# Tuning an antibody Fv against a Citrobacter tail fiber assembly protein

The target was a tail fiber assembly protein from Citrobacter, or possibly one domain of it. The site combined a helical face, the loop leading into it and a stretch near the C-terminus.

Target sequence: DSTSAPADVVSVEKSVFEEFCVTPLDGKRRVAGDDGLPSWEEIPPPTAEEIKASAIAAAEQQKSQFLAEASEVTKGWQIDLLLGTISDEDKAKLIEWRTYIKELEGVDTSSAPKINWSEKPAV

Starting Fv: VH: EVKLLESGGGLVQPGGSQKLSCAASGFTFSDYDMSWVRQAPGKGLEWIGEIYPDDKTPNYTPSLKDKFIISRDNAKNTLYLQMSKVRSEDTALYYCARNEPFYPDYWGQGTTLTVSS VL: DIVMTQAAFSNPVTLGTSASISCRSSKSVQMLEYGYMFYWYLQKPGQSPQLLIYQGKYPASGVPDRFSSSGSGTDFTLRISRVEAEDVGVYYCAQLDQITLTFGGGTKLEIK

The predicted pose of the binder on its target:
């Protein structure tokens, strides 16, 4: 606790502190005011670049989630294949899921949000 | 100033083919997705499809994908809509639109295709 | 297939009062960091459509602040405060789902 706040730290009333700690108002964000106290300002609308970047980020997350799900679904079948104990039925399912995984891996997220996601196979 | 000018409409017999054009100016055409939307007389808007700036496969409304071919010539700043085996239901005002970032933000005045019965 | 449902007509409105236009989608609209994949377009008489609201809440360039949009999931509402004569036209909602943009049937705003 040796790093104390600088001498220019402004003391804050409890009510101002409590208001600032609540969920931000719609369309506003917390900022430091000129006097060092919290205040609110209008959030500017997002730019086209920001909208596109957020769509790409969401698509990358979705692709990662689909791939992780497919890995979990196929884990047991892959073990059975290696052991030579896989049934014909489960091998057919594994083939369908491997096709699906390859399609997912080939998705170009730069075209987000306009991605035609393949339908998951049946478990 | 963004401008989109559609042309190539007119009267076409059922079963025929037609190619519509959209001339673009006032922006760097090769940086933008472009789309086609149509409006039958007295009806609402129907999205036909779009094409990305570079050599990507066009996207279409699924029910329309075998009827239309969207293409572009970036050197000529021109978007195209090729249609085949037209029917009376294809009578409509056809709009060219620019997408920014991925939804129509500017529309042309449209060109009317009339399919005779 | 996605169906976007709008009433064909708004209640006629007196100039200077408020109007509301509702849109319902058969499929929940995707939300991203910057709002919903949902749009409002206005087609004035004899004109091409113009973008009014993007991402379910932001006015497009040049759109007056008396236009606002709210909603979530499947239900969205466009509100026009202080309606002016220039606001007459057909208002279309639209949803982007994966690769497809789907329009509602349009709601005609009438002033009386």
């Amino acid at each position: 606790d040796s790093t104390s706040a600088p001498a220019d730290v402004v003391s804050v009333e409890k009510s101002v502190f409590e208001e600032f700690c609540v969920t931000p108002l719609d369309g506003k964000r917390r900022v430091a005011g000129d006097d060092g106290l919290p205040s609110w300002e209008e959030i500017p609308p997002p730019t086209a670049e920001e909208i596109k970047a957020s769509a790409i980020a969401a698509a990358e997350q979705q692709k990662s989630q689909f791939l992780a799900e497919a890995s979990e679904v196929t884990k047991g079948w892959q073990i059975d294949l290696l052991l030579g104990t896989i049934s014909d039925e489960d091998k057919a399912k594994l083939i369908e899921w491997r096709t699906y995984i390859k399609e997912l891996e080939g998705v170009d997220t730069s075209s987000a949000p306009k991605i035609n996601w393949s339908e998951k196979p049946a478990v | 100033e963004v401008k989109l000018l559609e042309s190539g409409g007119g009267l076409v017999q059922p079963g025929g083919s037609q190619k519509l054009s959209c001339a673009a100016s006032g922006f760097t055409f090769s940086d933008y997705d472009m789309s086609w939307v149509r409006q039958a007389p007295g009806k609402g808007l129907e999205w036909i499809g779009e094409i990305y700036p570079d050599d990507k496969t066009p996207n279409y409304t699924p029910s329309l994908k075998d009827k239309f071919i969207i293409s572009r010539d970036n050197a000529k700043n021109t978007l195209y809509l090729q249609m085949s085996k037209v029917r009376s239901e294809d009578t409509a005002l056809y709009y060219c639109a620019r997408n920014e970032p991925f939804y129509p933000d500017y529309w042309g005045q449209g060109t009317t295709l009339t399919v005779s019965s | 297939d996605i169906v976007m449902t709008q009433a064909a007509f708004s209640n006629p409105v007196t100039l200077g009062t408020s109007a509301s236009i509702s849109c319902r989608s058969s499929k929940s609209v995707q939300m991203l960091e910057y709002g919903y994949m949902f749009y409002w377009y206005l087609q004035k008489p004899g004109q091409s459509p113009q973008l009014l609201i993007y991402q379910g809440k932001y006015p497009a360039s040049g759109v007056p602040d008396r236009f606002s949009s709210s909603g979530s999931g499947t239900d969205f509402t466009l509100r026009i405060s202080r309606v002016e004569a220039e606001d007459v036209g057909v208002y279309y909602c639209a949803q982007l789902d994966q690769i497809t943009l789907t329009f509602g049937g349009g709601t005609k705003l009438e002033i009386k």

Numbering is sequential along each chain, and binder residues are marked heavy or light. All structures here were modeled, so read every effect on binding as a prediction rather than a measurement.

At the start, heavy CDR3 and light CDR1 and CDR2 covered the target's Pro45 to Ala55. Heavy CDR2 and light CDR3 met its Ser111 to Asn116 stretch, where heavy Glu50 formed a salt bridge with target Lys114.

## Round 1

I'd call heavy Asn59→Gln, heavy Phe102→Val and light Tyr34→His a predicted loser for binding. Heavy Val102 kept target Pro113 and the backbone hydrogen bond to Lys114, but lost Ile51 and Lys52. Light His34 held target Pro46 and Glu50 while giving up Ile51 and Ser54. Heavy Gln59 lost a marginal contact with target Lys114. Thinner coverage of the helix probably hurt, despite a new salt bridge from light Lys57 to target Asp26.

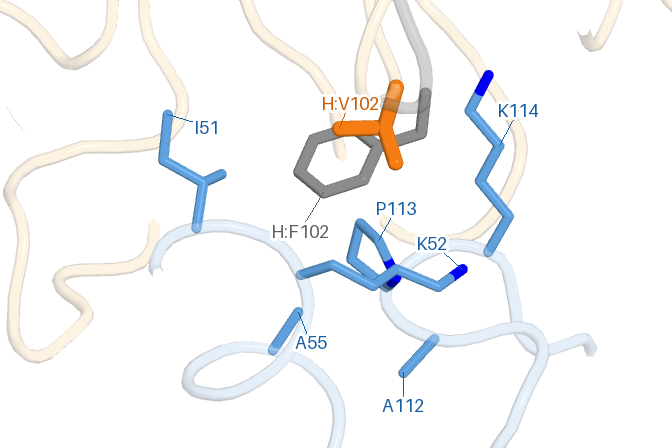
Heavy Phe102→Val near target Ile51, Lys52 and Pro113, with the old side chain gray, the new one orange and target residues blue. Each close-up shows one of several predicted models, with close polar atoms joined by dashes; the text follows the consensus of the predictions, so the two can differ.

## Round 2

Applied to the starting design, heavy Phe102→Leu, light Tyr34→Ser and light Tyr58→Arg were predicted to be about binding-neutral, so the start stayed in place. Heavy Leu102 also lost target Ile51 and Lys52. However, light Ser34 kept Pro46 and Ile51 and hydrogen-bonded to Ser54, while light Arg58 bonded to the backbone of target Ile43 and Pro44. These polar gains may have offset the lost packing.

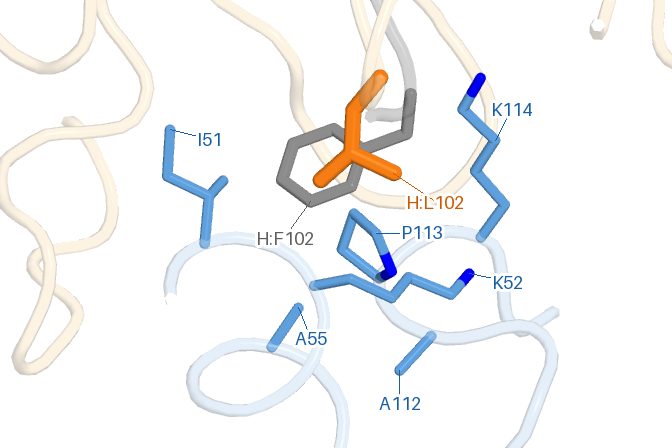
Heavy Phe102→Leu near target Ile51, Lys52 and Pro113.

## Round 3

With heavy Tyr52→Lys, light Tyr34→Asp and light Ile99→Ala, the starting design was roughly matched in predicted binding, and it stayed. Heavy Lys52 only grazed target Ser111, where the tyrosine had rested, and light Ala99 no longer reached target Asn116. In possible compensation, light Asp34 hydrogen-bonded to target Ser54, and heavy Asp33 gained a salt bridge to target Lys114.

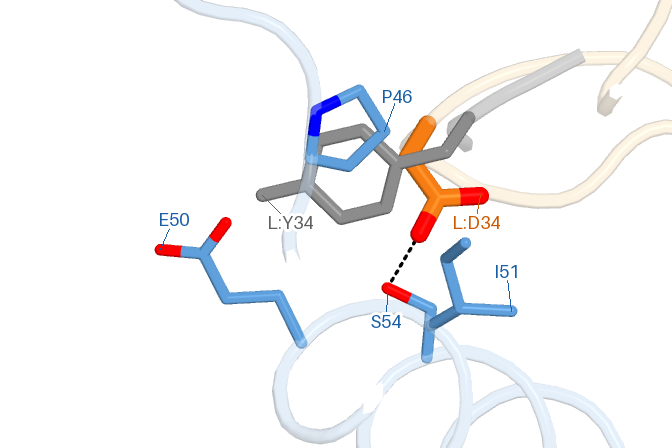
Light Tyr34→Asp with target Pro46, Glu50, Ile51 and Ser54.

## Round 4

Bearing heavy Tyr52→Leu, heavy Phe102→Asn and light Glu33→Lys, the binder had about the same predicted strength, and the set was not kept. Heavy Asn102 retained target Pro113 and the Lys114 hydrogen bond, which runs through the backbone and needs no ring. It lost Ile51 and Lys52, and heavy Leu52 hardly reached target Ser111. Light Lys33 settled against target Ser54, but the contacts don't fully explain why the losses were tolerated.

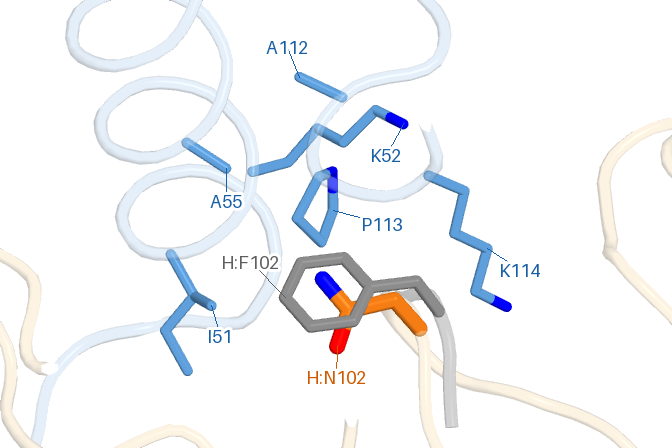
Heavy Phe102→Asn near target Ile51, Pro113 and Lys114.

## Round 5

Following heavy Asn99→Glu, light Gln98→Gly and light Ile99→Thr, the binder was predicted to bind more tightly and became the best design so far. Heavy Glu99 turned a faint contact with target Lys114 into a salt bridge. Light Thr99 preserved the packing on target Lys114 and Asn116 and added hydrogen bonding to Asn116, including through the backbone. Light Gly98 remained peripheral, and light Glu33 gained a hydrogen bond to target Ser54.

An acid suits a lysine, and a hydroxyl suits an asparagine's amide, so both pairings plausibly helped, though neither was tested alone.

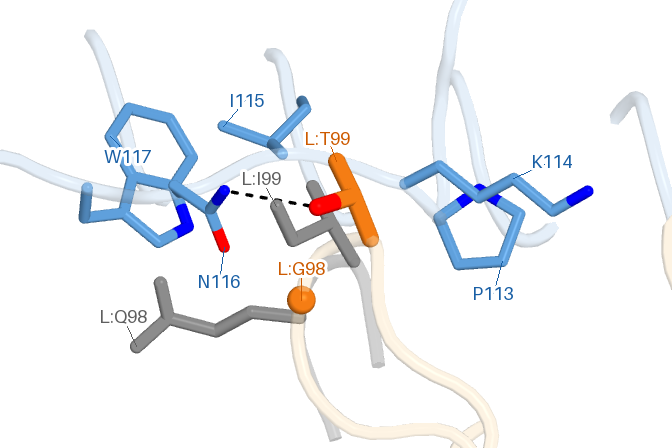
Light Ile99→Thr and Gln98→Gly beside target Pro113 through Trp117.

## Round 6

I'd call heavy Glu100→Asp, heavy Phe102→Ile and light Thr99→Ile a big loser in predicted binding. Restoring light Ile99 removed the hydrogen bonding to target Asn116. The shorter heavy Asp100 scarcely reached target Ala48, and heavy Ile102 stopped packing against target Lys52 and Lys114. Light Tyr34 also slipped off target Ile51. The damage was probably spread across both parts of the site.

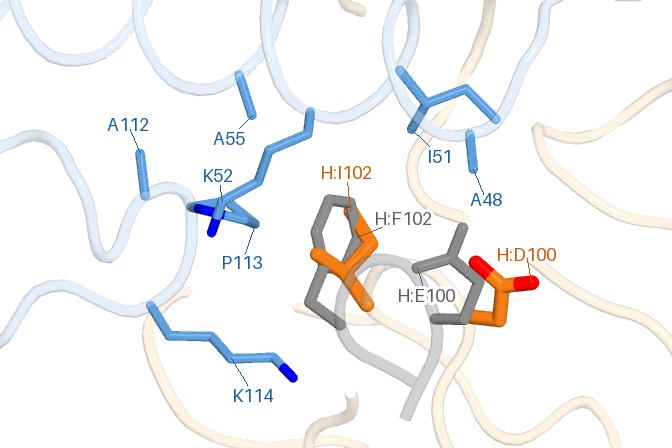
Heavy Phe102→Ile and Glu100→Asp near target Ala48, Ile51, Lys52 and Lys114.

## Round 7

Applied to the best design so far, light Leu32→Met, Glu33→Ser and Leu96→Trp strongly disfavored predicted binding. The original residues had contacted target Ala55, Ser54 and Lys114, respectively. The variant could not be placed reliably, so there were no new contacts to interpret. Tryptophan might have crowded Lys114, but that is a guess.

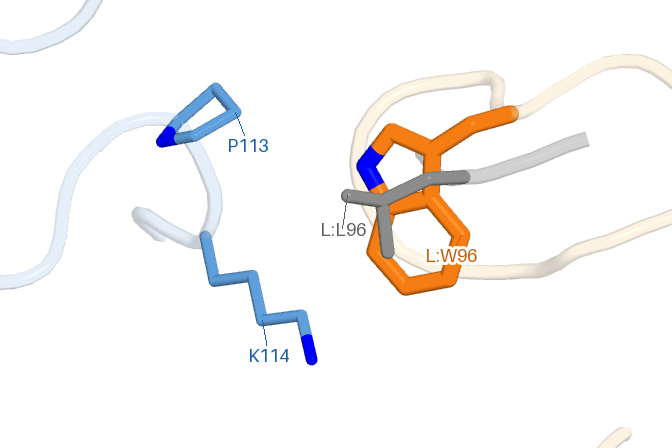
Light Leu96→Trp with target Pro113 and Lys114.

## Round 8

With light Tyr54→Ile, Leu96→Lys and Gly98→Arg, the best design so far remained the far better binder in prediction. Light Tyr54, a framework residue, had lain against target Ile51, and light Leu96 against Lys114. Again the binding arrangement was uncertain. Adding positive charges near a target lysine could be repulsive, although the lost tyrosine may also have mattered.

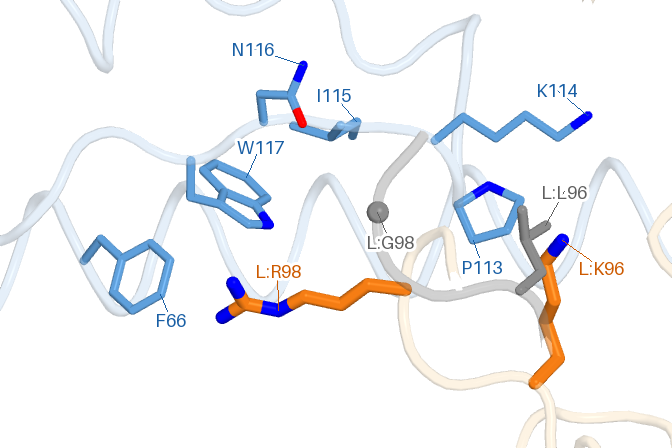
Light Gly98→Arg and Leu96→Lys near target Pro113, Lys114 and Asn116.

## Round 9

Bearing heavy Phe102→Tyr, light Tyr58→Leu and light Leu101→Phe, the binder was predicted to bind more strongly, and all three were carried forward. The contacts don't readily explain this. Heavy Tyr102 kept target Ile51 and Pro113 but lost Lys52 and Lys114, including the backbone hydrogen bond. Light Leu58 kept target Pro46 but not Pro45, and light 101 made no lasting target contact either way. Elsewhere, heavy Tyr52 gained packing on target Lys114 and light Glu33 on Ser54, perhaps reflecting a small shift in fit.

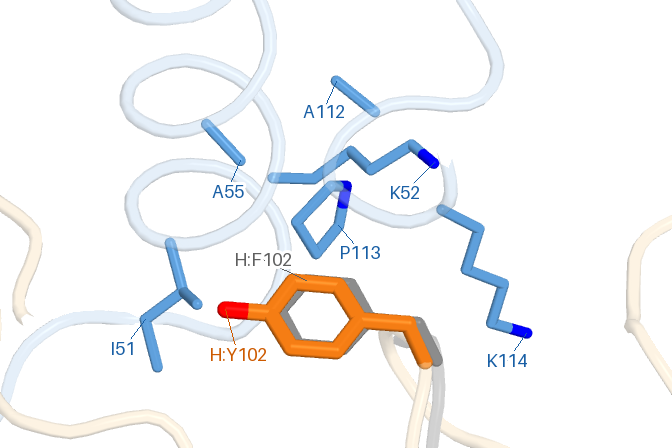
Heavy Phe102→Tyr near target Ile51, Lys52, Pro113 and Lys114.

## Round 10

Following heavy Tyr102→Asp, light Tyr54→Phe and light Gly98→Glu, the binder was expected to bind less tightly. Heavy Asp102 formed a salt bridge with target Lys52 but gave up Ile51. Light Phe54 still covered Ile51. Light Glu98 pressed against target Ile115 and Asn116, while neighboring light Thr99 lost its backbone hydrogen bond to Asn116. The new charge pair apparently could not make up for those losses.

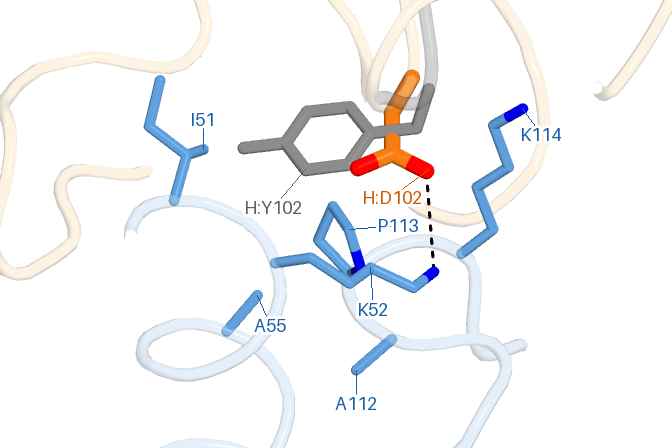
Heavy Tyr102→Asp near target Ile51, Lys52 and Pro113.

## Round 11

I'd call heavy Tyr52→Leu about neutral for predicted binding, so the tyrosine stayed. Leucine only brushed target Ser111 and Lys114, where the ring had packed, and heavy Tyr102 picked up target Lys52. As a lone mutation, this suggested that the ring at heavy 52 contributed little.

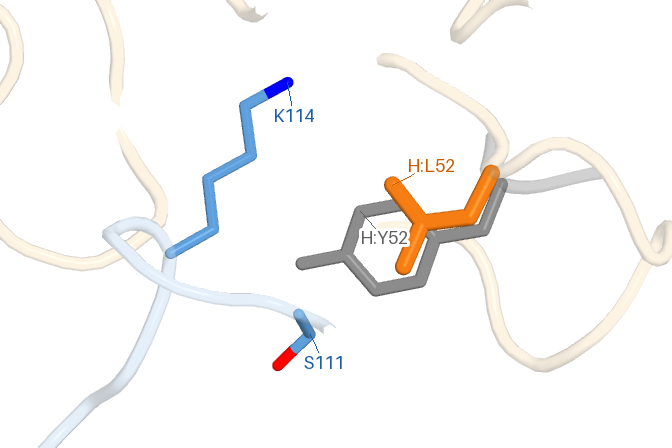
Heavy Tyr52→Leu with target Ser111 and Lys114.

## Round 12

Applied to the best design so far, light Tyr34→Ile disfavored predicted binding. Isoleucine kept target Ile51 and Ser54 but lost Pro46 and Glu50, and light Glu33 came away from Ser54. Tyrosine had spanned the target's loop and helix. Serine and aspartate, tolerated in earlier combinations, had both kept Pro46 and hydrogen-bonded to Ser54. Isoleucine did neither, which may explain the difference.

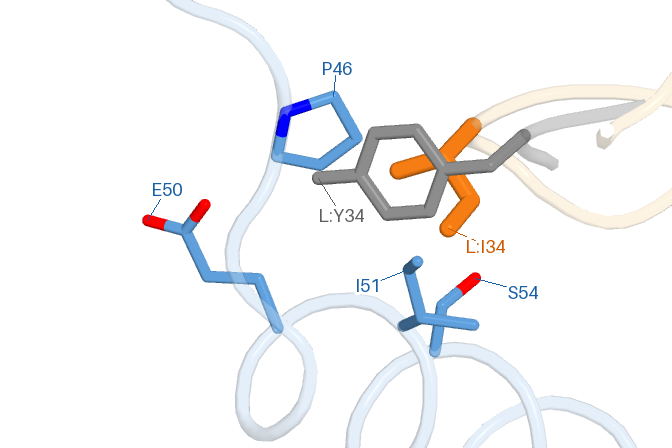
Light Tyr34→Ile with target Pro46, Glu50, Ile51 and Ser54.

## Round 13

With heavy Tyr52→Val, the best design so far was roughly matched in predicted binding and was retained. The short valine made no consistent target contact, so the packing on target Ser111 and Lys114 looked dispensable.

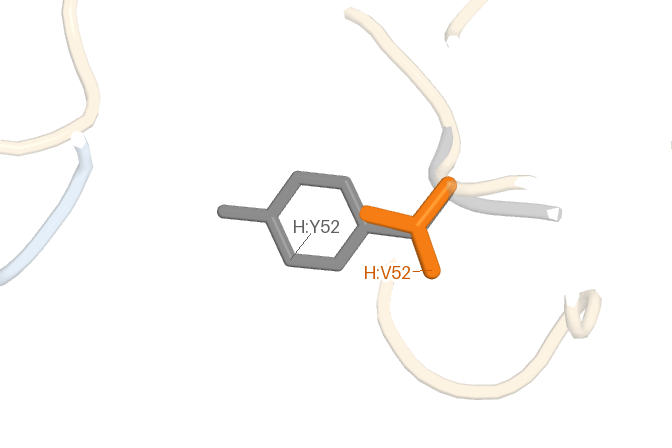
Heavy Tyr52→Val, with the old binder laid onto the new pose and no target residue close enough to draw.

## Round 14

Bearing heavy Tyr52→Asp, the binder had essentially unchanged predicted strength, and tyrosine stayed again. An acid near target Lys114 might have formed a salt bridge, but this one engaged neither Lys114 nor Ser111 steadily. Charge probably helps only where it can reach its partner.

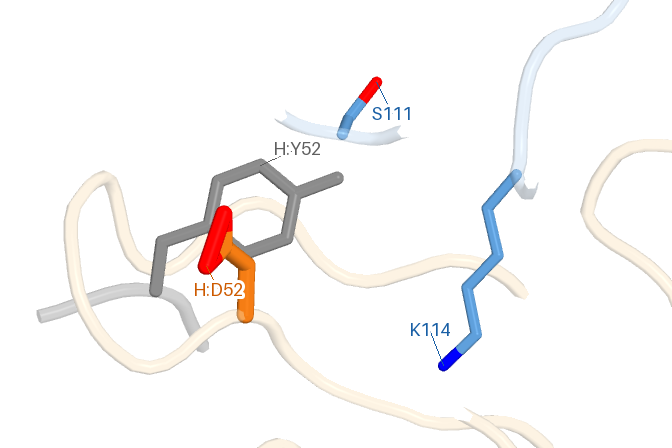
Heavy Tyr52→Asp with target Ser111 and Lys114.

## Round 15

Following heavy Asp33→Leu, heavy Tyr52→His and light Gly98→Leu, the binder was predicted to bind far less tightly, and no dependable model of the complex emerged. Heavy Asp33 had been forming a salt bridge with target Lys114, which leucine cannot do. Light Leu98 added bulk near target Ile115 and Asn116. Given the tolerance at heavy 52, those two mutations were the likelier causes.

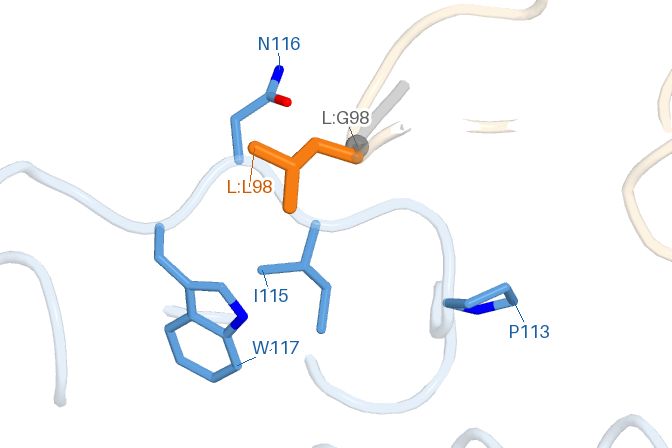
Light Gly98→Leu near target Pro113, Ile115, Asn116 and Trp117, with the variant laid onto the earlier design's pose.

## Round 16

I'd call heavy Tyr52→Lys, heavy Tyr102→Trp and light Tyr54→Val a predicted loser for binding. Heavy Trp102 added target Lys52 and Ala55 to its contacts, and heavy Glu100 gained a salt bridge to target Lys52. However, light Val54 and Gln55 both lost target Ile51, light Tyr34 lost Glu50, and heavy Lys52 only skimmed Ser111. The light chain's weaker coverage of the helix may have outweighed the larger ring's gains.

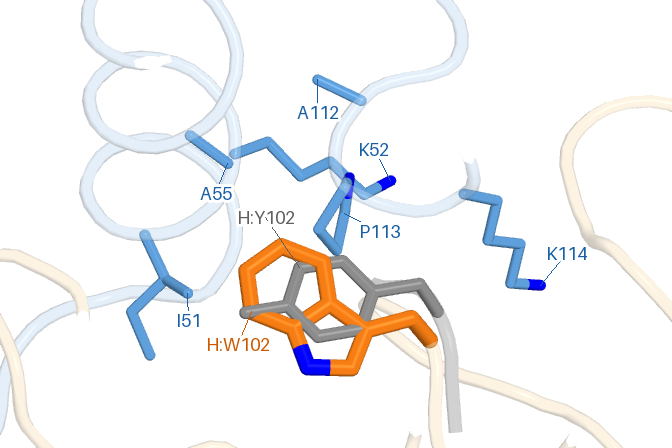
Heavy Tyr102→Trp near target Ile51, Lys52, Ala55 and Pro113.

## Round 17

Applied to the best design so far, light Met37→Leu favored predicted binding and was kept. Both side chains packed against target Pro113. Heavy Tyr102 regained target Lys52, while light Glu33 lost its hydrogen bond to Ser54. The branched, less flexible leucine may fit the proline ring better, though the contacts alone don't establish that.

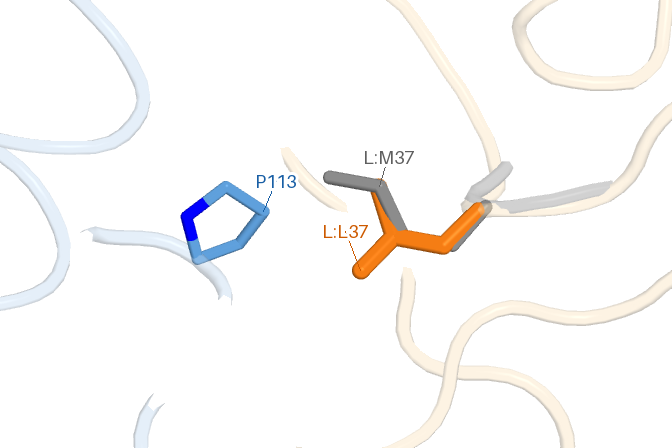
Light Met37→Leu with target Pro113.

## What this target wants from a binder

The best design overall came from round 17. It carried heavy Asn99→Glu and Phe102→Tyr, plus light Met37→Leu, Tyr58→Leu, Gln98→Gly, Ile99→Thr and Leu101→Phe. It was predicted to bind far better than the start, with a confidently modeled interface.

Final Fv: VH: EVKLLESGGGLVQPGGSQKLSCAASGFTFSDYDMSWVRQAPGKGLEWIGEIYPDDKTPNYTPSLKDKFIISRDNAKNTLYLQMSKVRSEDTALYYCAREEPYYPDYWGQGTTLTVSS VL: DIVMTQAAFSNPVTLGTSASISCRSSKSVQMLEYGYLFYWYLQKPGQSPQLLIYQGKLPASGVPDRFSSSGSGTDFTLRISRVEAEDVGVYYCAQLDGTTFTFGGGTKLEIK

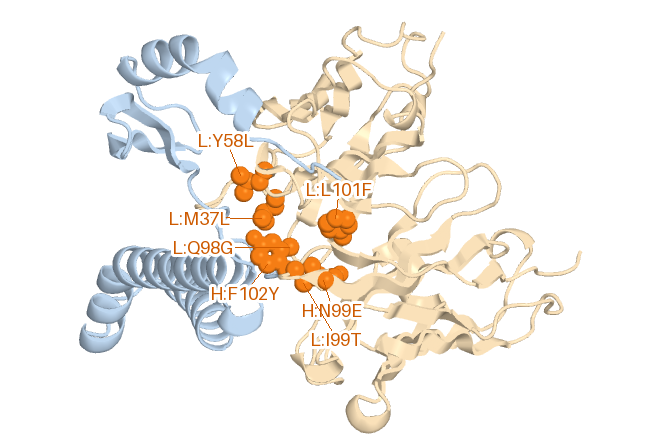
The final complex, with the target pale blue, the binder pale orange and side chains that differ from the start as orange spheres.

The predictions favor surrounding target Lys114 with acids at heavy 33, 50 and 99, with light Leu96 alongside. Next door, they favor a small hydrogen-bonding residue, light Thr99, against target Asn116, and glycine at light 98.

On the helix, they favor covering target Ile51 with heavy Pro101 and tyrosines at heavy 102, light 34 and light 54. Heavy Tyr102 also reached target Pro113, where leucine beat methionine at light 37. Light Tyr34 extended to target Pro46, and swapping it for isoleucine alone lowered predicted binding. Heavy 52 was permissive, accepting leucine, valine or aspartate.

The predictions argue against removing an acid from Lys114, putting bulk or positive charge at light 96 or 98, or trading Ile51 packing for contacts with target Lys52. Those warnings all came from combined mutations, so they are less certain than the single-mutation results.